Designing a minibinder against a DUF5615 domain

A binder at this site must cover greasy side chains while accommodating the charges beside them. The target, a bacterial DUF5615 domain-containing protein, offers aromatic and aliphatic surface bordered by acidic loops and arginines. The binding effects described here, like the structures, are computed and may be mistaken.

Target sequence: MKILLDENLPESLVPELRRAGHEATSINRLRLKGTKNGTLYREVAHAYDIFFTKDAGFARSVRLMKLSSSTAVKVLRVALQQDTADIFVPKFMETFIDSDFSRYKTGDDWP

Starting binder: DRRRAEREFRREARELFRALQRILSGGAPRDELLRRLRDVQRGVERRLRKYPDPRAQRRLRRLQFLVFIAMAQVEERQ

Here is the predicted structure of the unmutated complex.
């Protein structure tokens, strides 16, 4: 899958997801490469399979739009307990590997 | 005055979001939907220039993202 991480998720998830065989990057990495915000969000809407975020308000807004999850990026709100990166990252990856993402709708809490 | 600007921003952001919802809930043809979505996107761009505050910028960028997701979905319709 092609995966984008929101800016508040640990950056060390990027190499972990890549090691698991996915294309992965983050909002932070795209900004460091000079991607302008307008271009960035246009690209993300078309080019990514999943956008992981801790932003519950954004995920709720996505749900309220009642969009189909089959034709645009699937937004998933990361509901894992907040912790330091050395605990959070292994937990995220354990949960990710065990997940069937076809069962999630855009705007859902994950897991 | 800062409180007044914050209330005005919140009202305008809500109005843009509600406009997006109305467009998506309507039964208009694909090209009409895209035209209306582009109008909302221009409205978001105007507000990005009007409200330079970082919190307003972040919220407007999220709204911009919503509009692009909606456009992508509508573009895939036959």
């Amino acid at each position: 899958m092609k995966i984008l991480l929101d800016e508040n998720l640990p950056e060390s998830l990027v190499p972990e997801l890549r090691r698991a065989g996915h294309e992965a990057t983050s909002i932070n990495r795209l900004r460091l490469k000079g991607t302008k915000n307008g271009t960035l969000y246009r690209e993300v809407a078309h080019a990514y399979d999943i956008f992981f975020t801790k932003d519950a308000g954004f995920a709720r807004s996505v749900r309220l739009m009642k969009l189909s999850s089959s034709t645009a990026v699937k937004v998933l709100r990361v509901a894992l307990q907040q912790d330091t990166a050395d605990i959070f990252v292994p937990k995220f990856m354990e949960t990710f590997i065990d997940s069937d993402f076809s069962r999630y709708k855009t705007g859902d809490d994950w897991p | 005055d800062r409180r007044r600007a914050e209330r005005e921003f919140r009202r305008e952001a809500r109005e843009l979001f509600r406009a997006l919802q109305r467009i998506l809930s309507g039964g208009a043809p694909r090209d009409e939907l895209l035209r209306r979505l582009r109008d909302v996107q221009r409205g978001v761009e105007r507000r990005l220039r009007k409200y330079p505050d970082p919190r307003a910028q972040r919220r407007l960028r999220r709204l911009q993202f919503l509009v692009f997701i909606a456009m992508a979905q509508v573009e895939e319709r036959q």

The binder has three helices. The third supplies most of the interface, and the first lies against the target's Ser61, Leu64, Met65 and Leu67. Mutations are always in the binder, and each design is built on and compared with the current lead, initially the starting sequence.

What follows from changing arginine 38 to tyrosine and phenylalanine 68 to alanine? The design scores above the start and becomes the current lead. Ala68, on the third helix, still touches target Tyr41 and Arg42, which now also meet binder Gln64 and Met71, respectively. Removing the ring may let the helix settle closer, though Tyr38, on the second helix, newly grazes target Arg42 and could contribute.

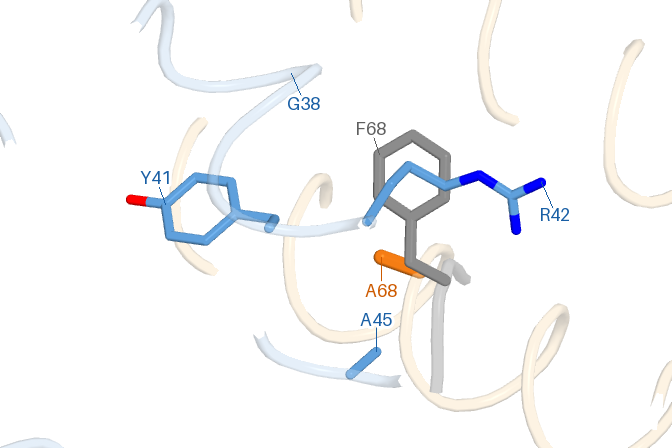
Phenylalanine 68 to alanine near target Tyr41 and Arg42, with the old side chain gray, the new one orange and the target's residues blue. In every panel, a dashed line is a polar contact in that particular model; some don't hold up in repeat predictions, and the text doesn't count them.

How does the binder fare with leucine 24 to tyrosine, isoleucine 69 to valine and alanine 72 to proline? It scores far below the current lead. Tyr24 retains target Met65 and Leu67, Val69 trades target Val73 for Ala45, and Pro72 keeps target His46 but loses Ala45. Proline lacks a backbone hydrogen-bond donor and may distort the third helix, although all three mutations are suspects.

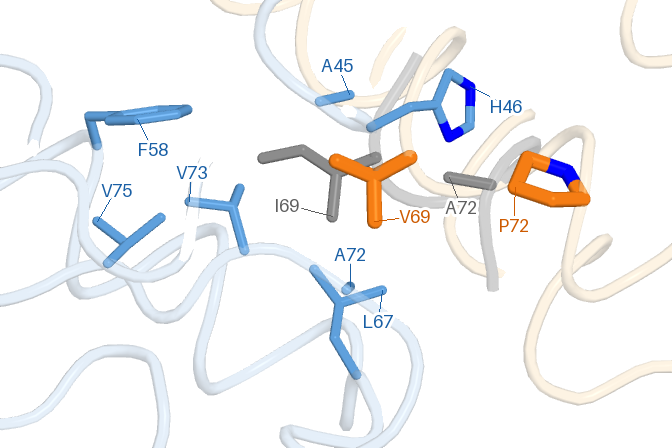
Isoleucine 69 to valine and alanine 72 to proline, with target Ala45, His46, Leu67 and Val73.

What about phenylalanine 65 to histidine with methionine 71 to lysine? The pair is predicted to weaken binding greatly. His65 occupies the same pocket of target Tyr41, Val44, Phe51 and Phe58, but a polar ring probably suits it poorly. Lys71 loses methionine's contact with target Arg42, perhaps through charge repulsion.

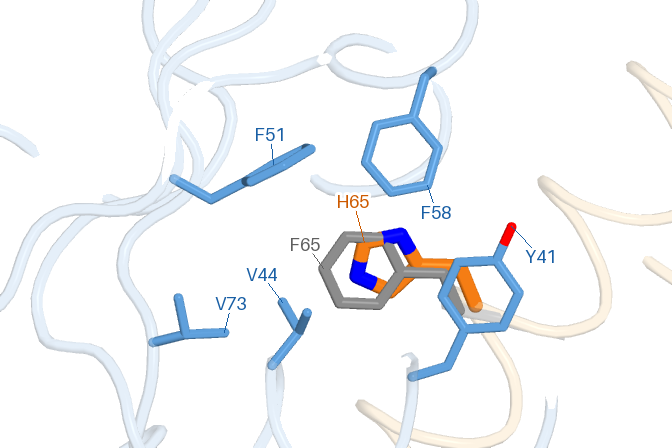
Phenylalanine 65 to histidine among target Tyr41, Val44, Phe51 and Phe58.

Suppose the mutations are phenylalanine 65 to glutamine and glutamate 75 to glutamine? This design scores below the current lead. Gln65 loses target Val44 and places an amide among aromatic rings, where burial is likely costly. Gln75 still hydrogen-bonds to target His46 but, being neutral, forfeits the salt bridge to target Arg42.

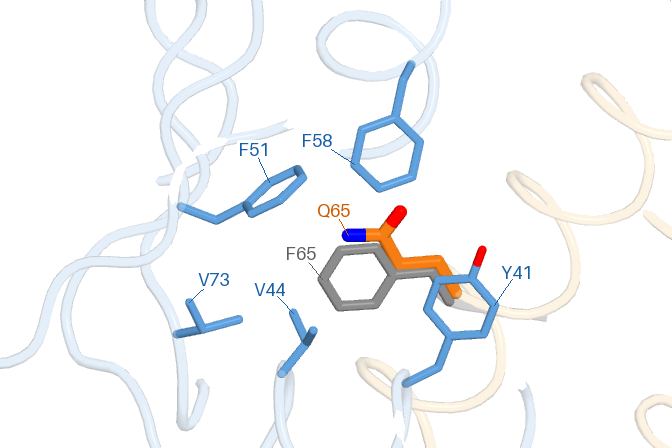
Phenylalanine 65 to glutamine, with target Tyr41, Val44, Phe51 and Phe58.

What do arginine 61 to serine, phenylalanine 65 to asparagine and glutamate 75 to tyrosine do together? The result falls far below the current lead. Its placement on the target is too uncertain for new contacts to be read. Two large interface side chains have become small and polar, so lost packing is a plausible cause.

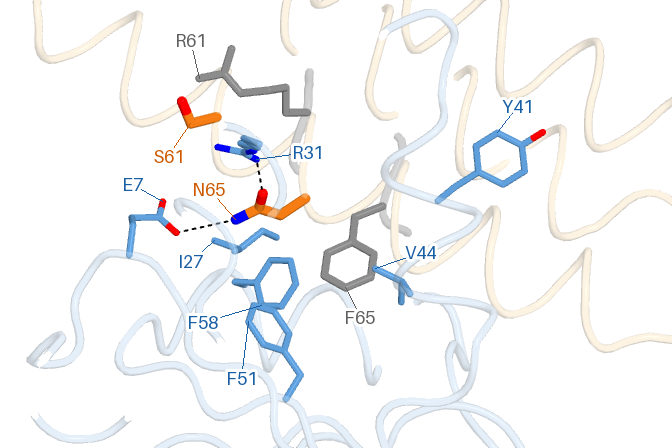
Phenylalanine 65 to asparagine and arginine 61 to serine, with target Arg31, Tyr41 and Phe58.

How do glutamine 64 to aspartate and isoleucine 69 to valine compare? Predicted binding weakens sharply. Asp64 still touches target Tyr41, but holds a charge against its ring. Val69, one carbon shorter, keeps target Leu67 and loses Val73. Both designs containing this valine fare badly, suggesting that size matters here, though neither isolates it.

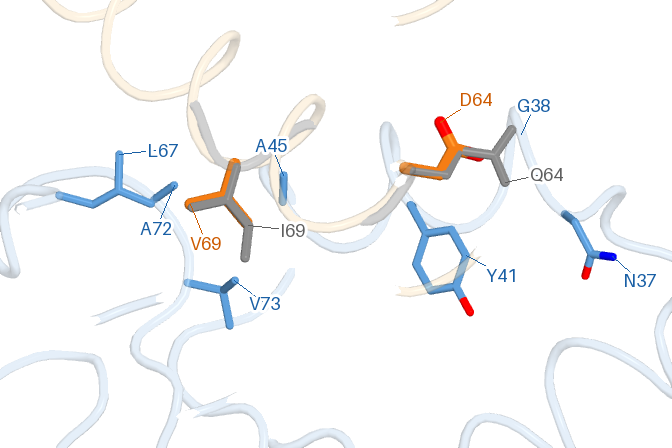
Isoleucine 69 to valine and glutamine 64 to aspartate, with target Tyr41, Leu67 and Val73.

What is the effect of valine 40 to isoleucine and arginine 58 to histidine? The design scores about level with the current lead, which stays. Position 40, on the second helix, has no lasting target contact either way. His58 only brushes target Glu7 and Asp55, where arginine forms salt bridges. These may be worth little overall, since pairing exposed charges means giving up bound water.

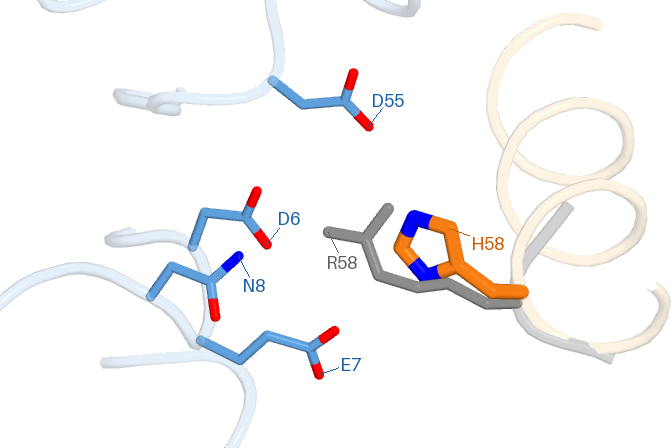
Arginine 58 to histidine beside target Glu7 and Asp55.

And arginine 58 to glycine with arginine 61 to isoleucine? Together they are predicted to weaken binding. Gly58 loses hold of the acidic loops, and glycine tends to loosen helices. Ile61 keeps target Asn37 and Tyr41 while removing a positive charge near target Arg31, but any relief evidently falls short of the cost.

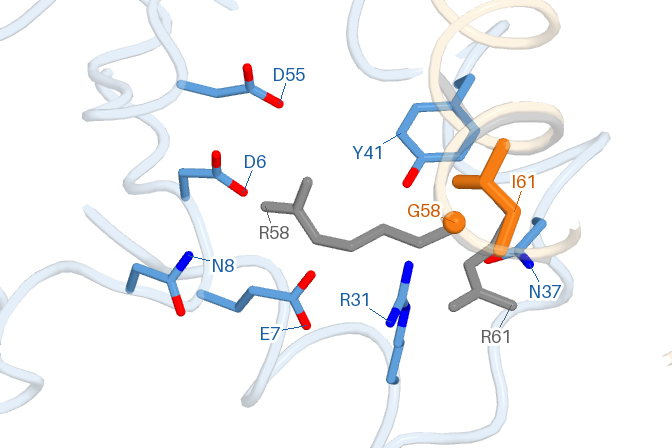
Arginine 61 to isoleucine and arginine 58 to glycine, with target Glu7, Arg31, Tyr41 and Asp55.

Where do leucine 24 to aspartate, arginine 61 to phenylalanine and glutamine 64 to arginine leave the design? It scores far below the current lead. Asp24, on the first helix, gives up the greasy contact with target Met65 and Leu67. Phe61 scarcely reaches target Asn37 and Tyr41, while Arg64 leaves Tyr41 and merely skims Asn37 and Gly38. Thinner packing at both ends of the site probably explains the drop.

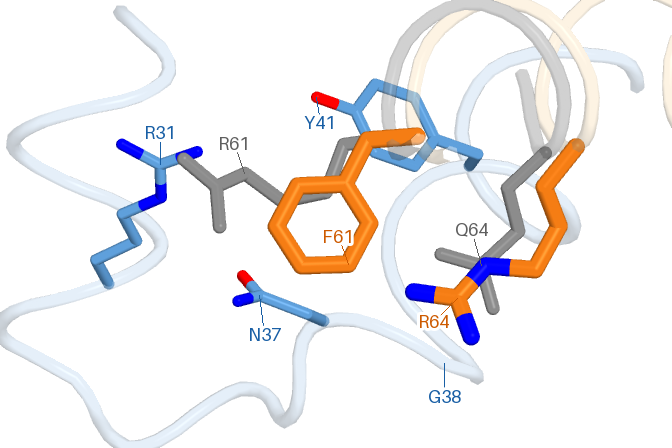
Glutamine 64 to arginine and arginine 61 to phenylalanine, with target Asn37, Gly38 and Tyr41.

What happens with phenylalanine 17 to glutamine and arginine 62 to asparagine? Binding is predicted to weaken. Phe17 covers target Ser61, Leu64 and Met65, whereas Gln17 offers only a hydrogen bond to the serine. Asn62 stays against target Phe58 and replaces salt bridges to target Asp6 and Asp55 with a hydrogen bond to Asp55. Binder Arg58 and Arg61 gain salt bridges, so the missing ring may be the greater loss.

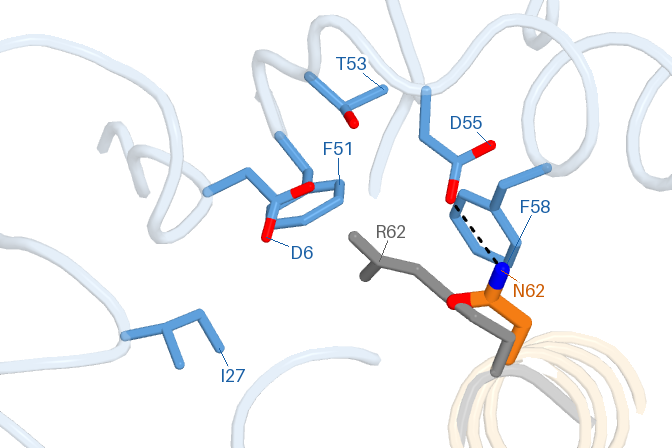
Arginine 62 to asparagine near target Asp6, Asp55 and Phe58.

How does the site respond to arginine 62 to methionine, phenylalanine 65 to tryptophan and alanine 68 to leucine? This combination scores far below the current lead. Met62 keeps target Phe58 but cannot pair with the aspartates. Trp65 adds target Val73 to its pocket contacts, yet binder Ile69 loses that residue, and Leu68 loses target Arg42. The extra bulk may be displacing the helix.

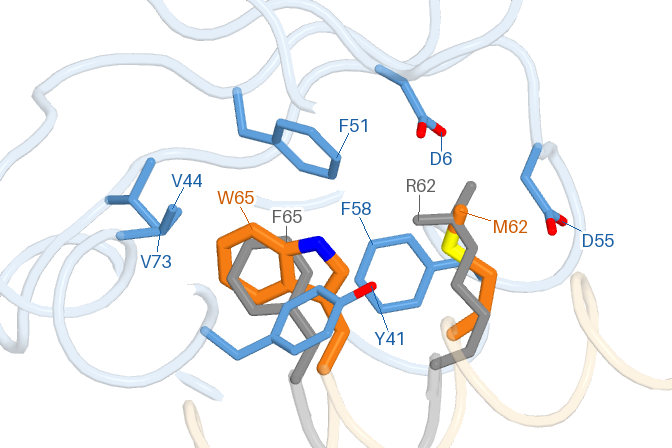
Phenylalanine 65 to tryptophan and arginine 62 to methionine, with target Tyr41, Asp55, Phe58 and Val73.

What comes of phenylalanine 17 to glutamine alongside arginine 58 to asparagine? The design lands below the current lead. Gln17 again exchanges hydrophobic cover for a hydrogen bond to target Ser61, and Asn58 only grazes target Glu7. Since histidine at 58 is tolerated without the salt bridges, suspicion falls mainly on losing Phe17.

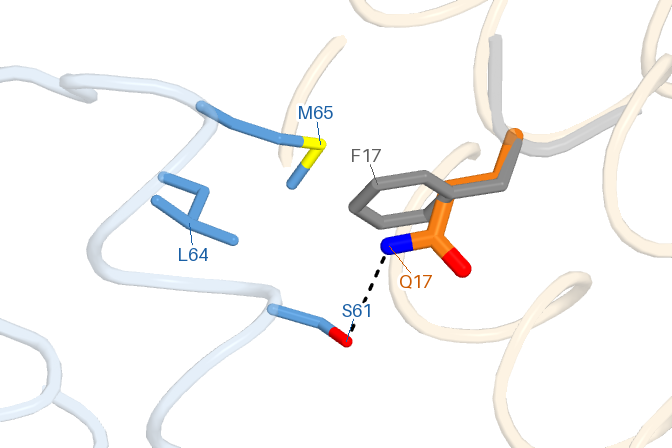
Phenylalanine 17 to glutamine beside target Ser61, Leu64 and Met65.

What about alanine 72 to glutamine, glutamine 73 to valine and glutamate 75 to tryptophan? Predicted binding is essentially unchanged, and the current lead stands. Gln72 adds a hydrogen bond to target Thr71, while binder Glu76 gains bonds to the same loop. Val73 loses a bond to the backbone of target Ser68, and Trp75 abandons target Arg42 and His46. Gains and losses at this end of the helix may cancel.

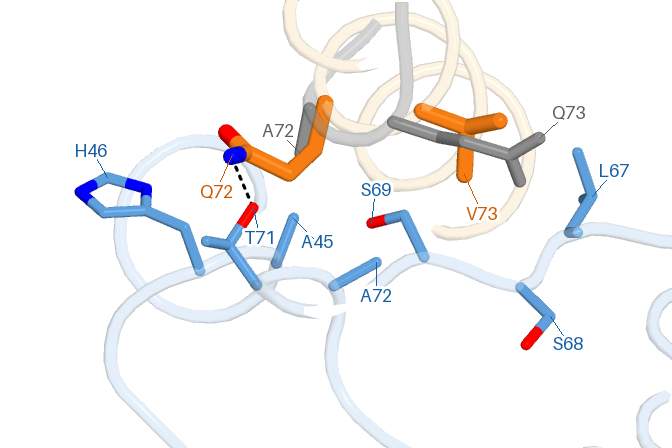
Alanine 72 to glutamine and glutamine 73 to valine, with target His46, Ser68 and Thr71.

How do glutamine 21 to leucine, glutamine 41 to glutamate and arginine 62 to glutamine perform? The design scores above the current lead and replaces it, carrying all three forward. Leu21 gives target Met65 a greasier neighbor. Glu41, on the second helix, turns a faint contact with target Arg42 into a salt bridge. Gln62 gives up arginine's salt bridges but hydrogen-bonds to target Asp55 and still rests on Phe58. Asparagine makes those contacts too, so they alone need not explain the gain.

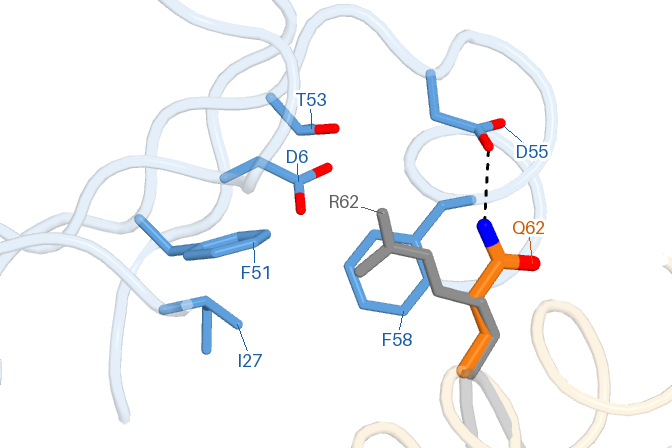
Arginine 62 to glutamine, with target Asp6, Asp55 and Phe58.

What results from alanine 70 to phenylalanine and alanine 72 to leucine? They are predicted to weaken binding considerably. Phe70 packs against target Met65, which alanine hardly reaches, and Leu67. Leu72 adds the target's Ala72 to Ala45 and His46. However, binder Leu66 loses target Ser61, Met71 loses target Arg42, and Glu75 loses its hydrogen bond to target His46, suggesting that the larger side chains unseat the helix.

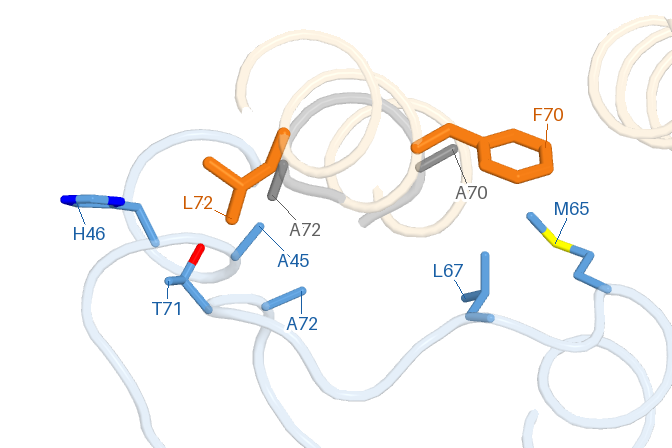
Alanine 72 to leucine and alanine 70 to phenylalanine, with target Ala45, His46, Met65 and Leu67.

What if the mutations are glutamine 62 to histidine, leucine 66 to aspartate and alanine 72 to glycine? The design scores far below the current lead. His62 shifts the hydrogen bond from target Asp55 to Asp6, and Gly72 retains only slight contact with target His46. Asp66 bonds to target Ser61 but loses Val62 and puts a charge against Phe58 and Met65, probably the costliest change.

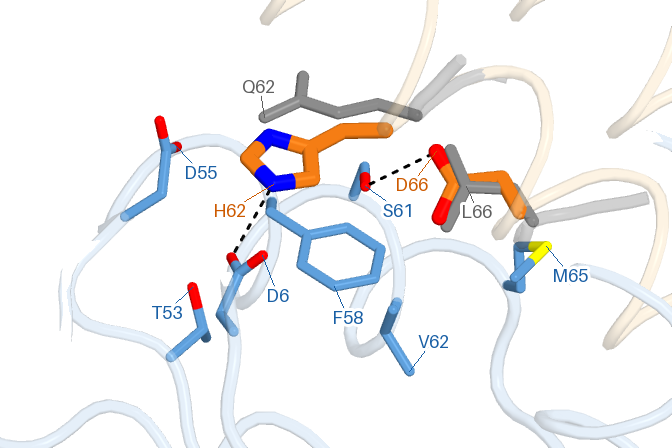
Leucine 66 to aspartate and glutamine 62 to histidine, with target Asp6, Phe58, Ser61 and Met65.

How does the binder do with glutamine 64 to methionine and isoleucine 69 to leucine? This pair is predicted to strengthen binding, and the design becomes the current lead. Met64 extends glutamine's contact with target Tyr41 to Asn37 and Gly38, while Leu69 moves from target Val73 to Leu67. Binder Gln73 and Glu76 gain hydrogen bonds to target Ser69, although binder Ala72 loses its contacts. Both new side chains favor helices and may improve the fit, but their shares cannot be separated.

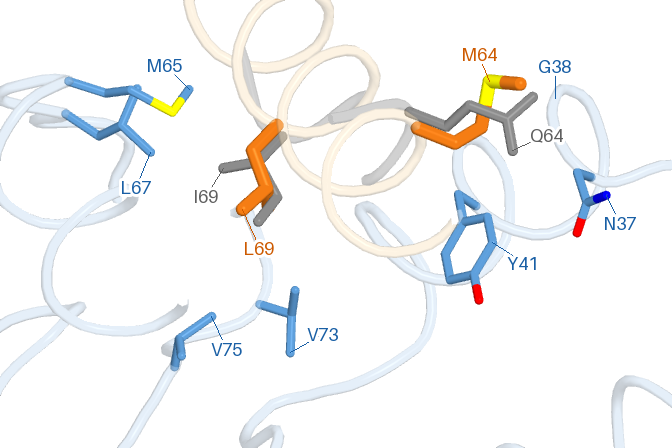
Isoleucine 69 to leucine and glutamine 64 to methionine, with target Asn37, Tyr41, Leu67 and Val73.

That design is the best overall, scoring far above the start with a confidently predicted interface. It carries Leu21, Tyr38, Glu41, Gln62, Met64, Ala68 and Leu69.

Final binder: DRRRAEREFRREARELFRALLRILSGGAPRDELLRRLYDVERGVERRLRKYPDPRAQRRLRQLMFLVALAMAQVEERQ

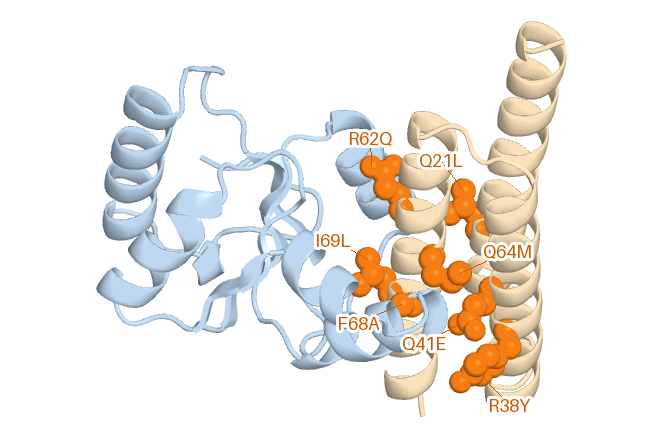
The final complex, with the target pale blue, the binder pale orange and side chains that differ from the start as orange spheres.

The predictions favor a closely fitted hydrophobic center, though every inference rests on grouped mutations. Binder Phe65 fills the target's aromatic pocket, with Leu66 beside it, and Phe17, Leu20, Leu21 and Leu24 cover target Met65. Methionine suits binder position 64, alanine 68 and leucine 69. At the rim, the favored design pairs Glu41 with target Arg42 and Gln62 with target Asp55, keeps arginines at 58 and 61 by the acidic loops, and uses Gln73 and Glu76 to hydrogen-bond to the target's serine-rich loop. Binder positions 58 and 75 tolerate some change.

The predictions argue against polar side chains at binder positions 17 and 65, aspartate at 24 or 66, charge at 64, valine at 69, proline or glycine in the third helix, and added hydrophobic bulk at 65, 68, 70 and 72.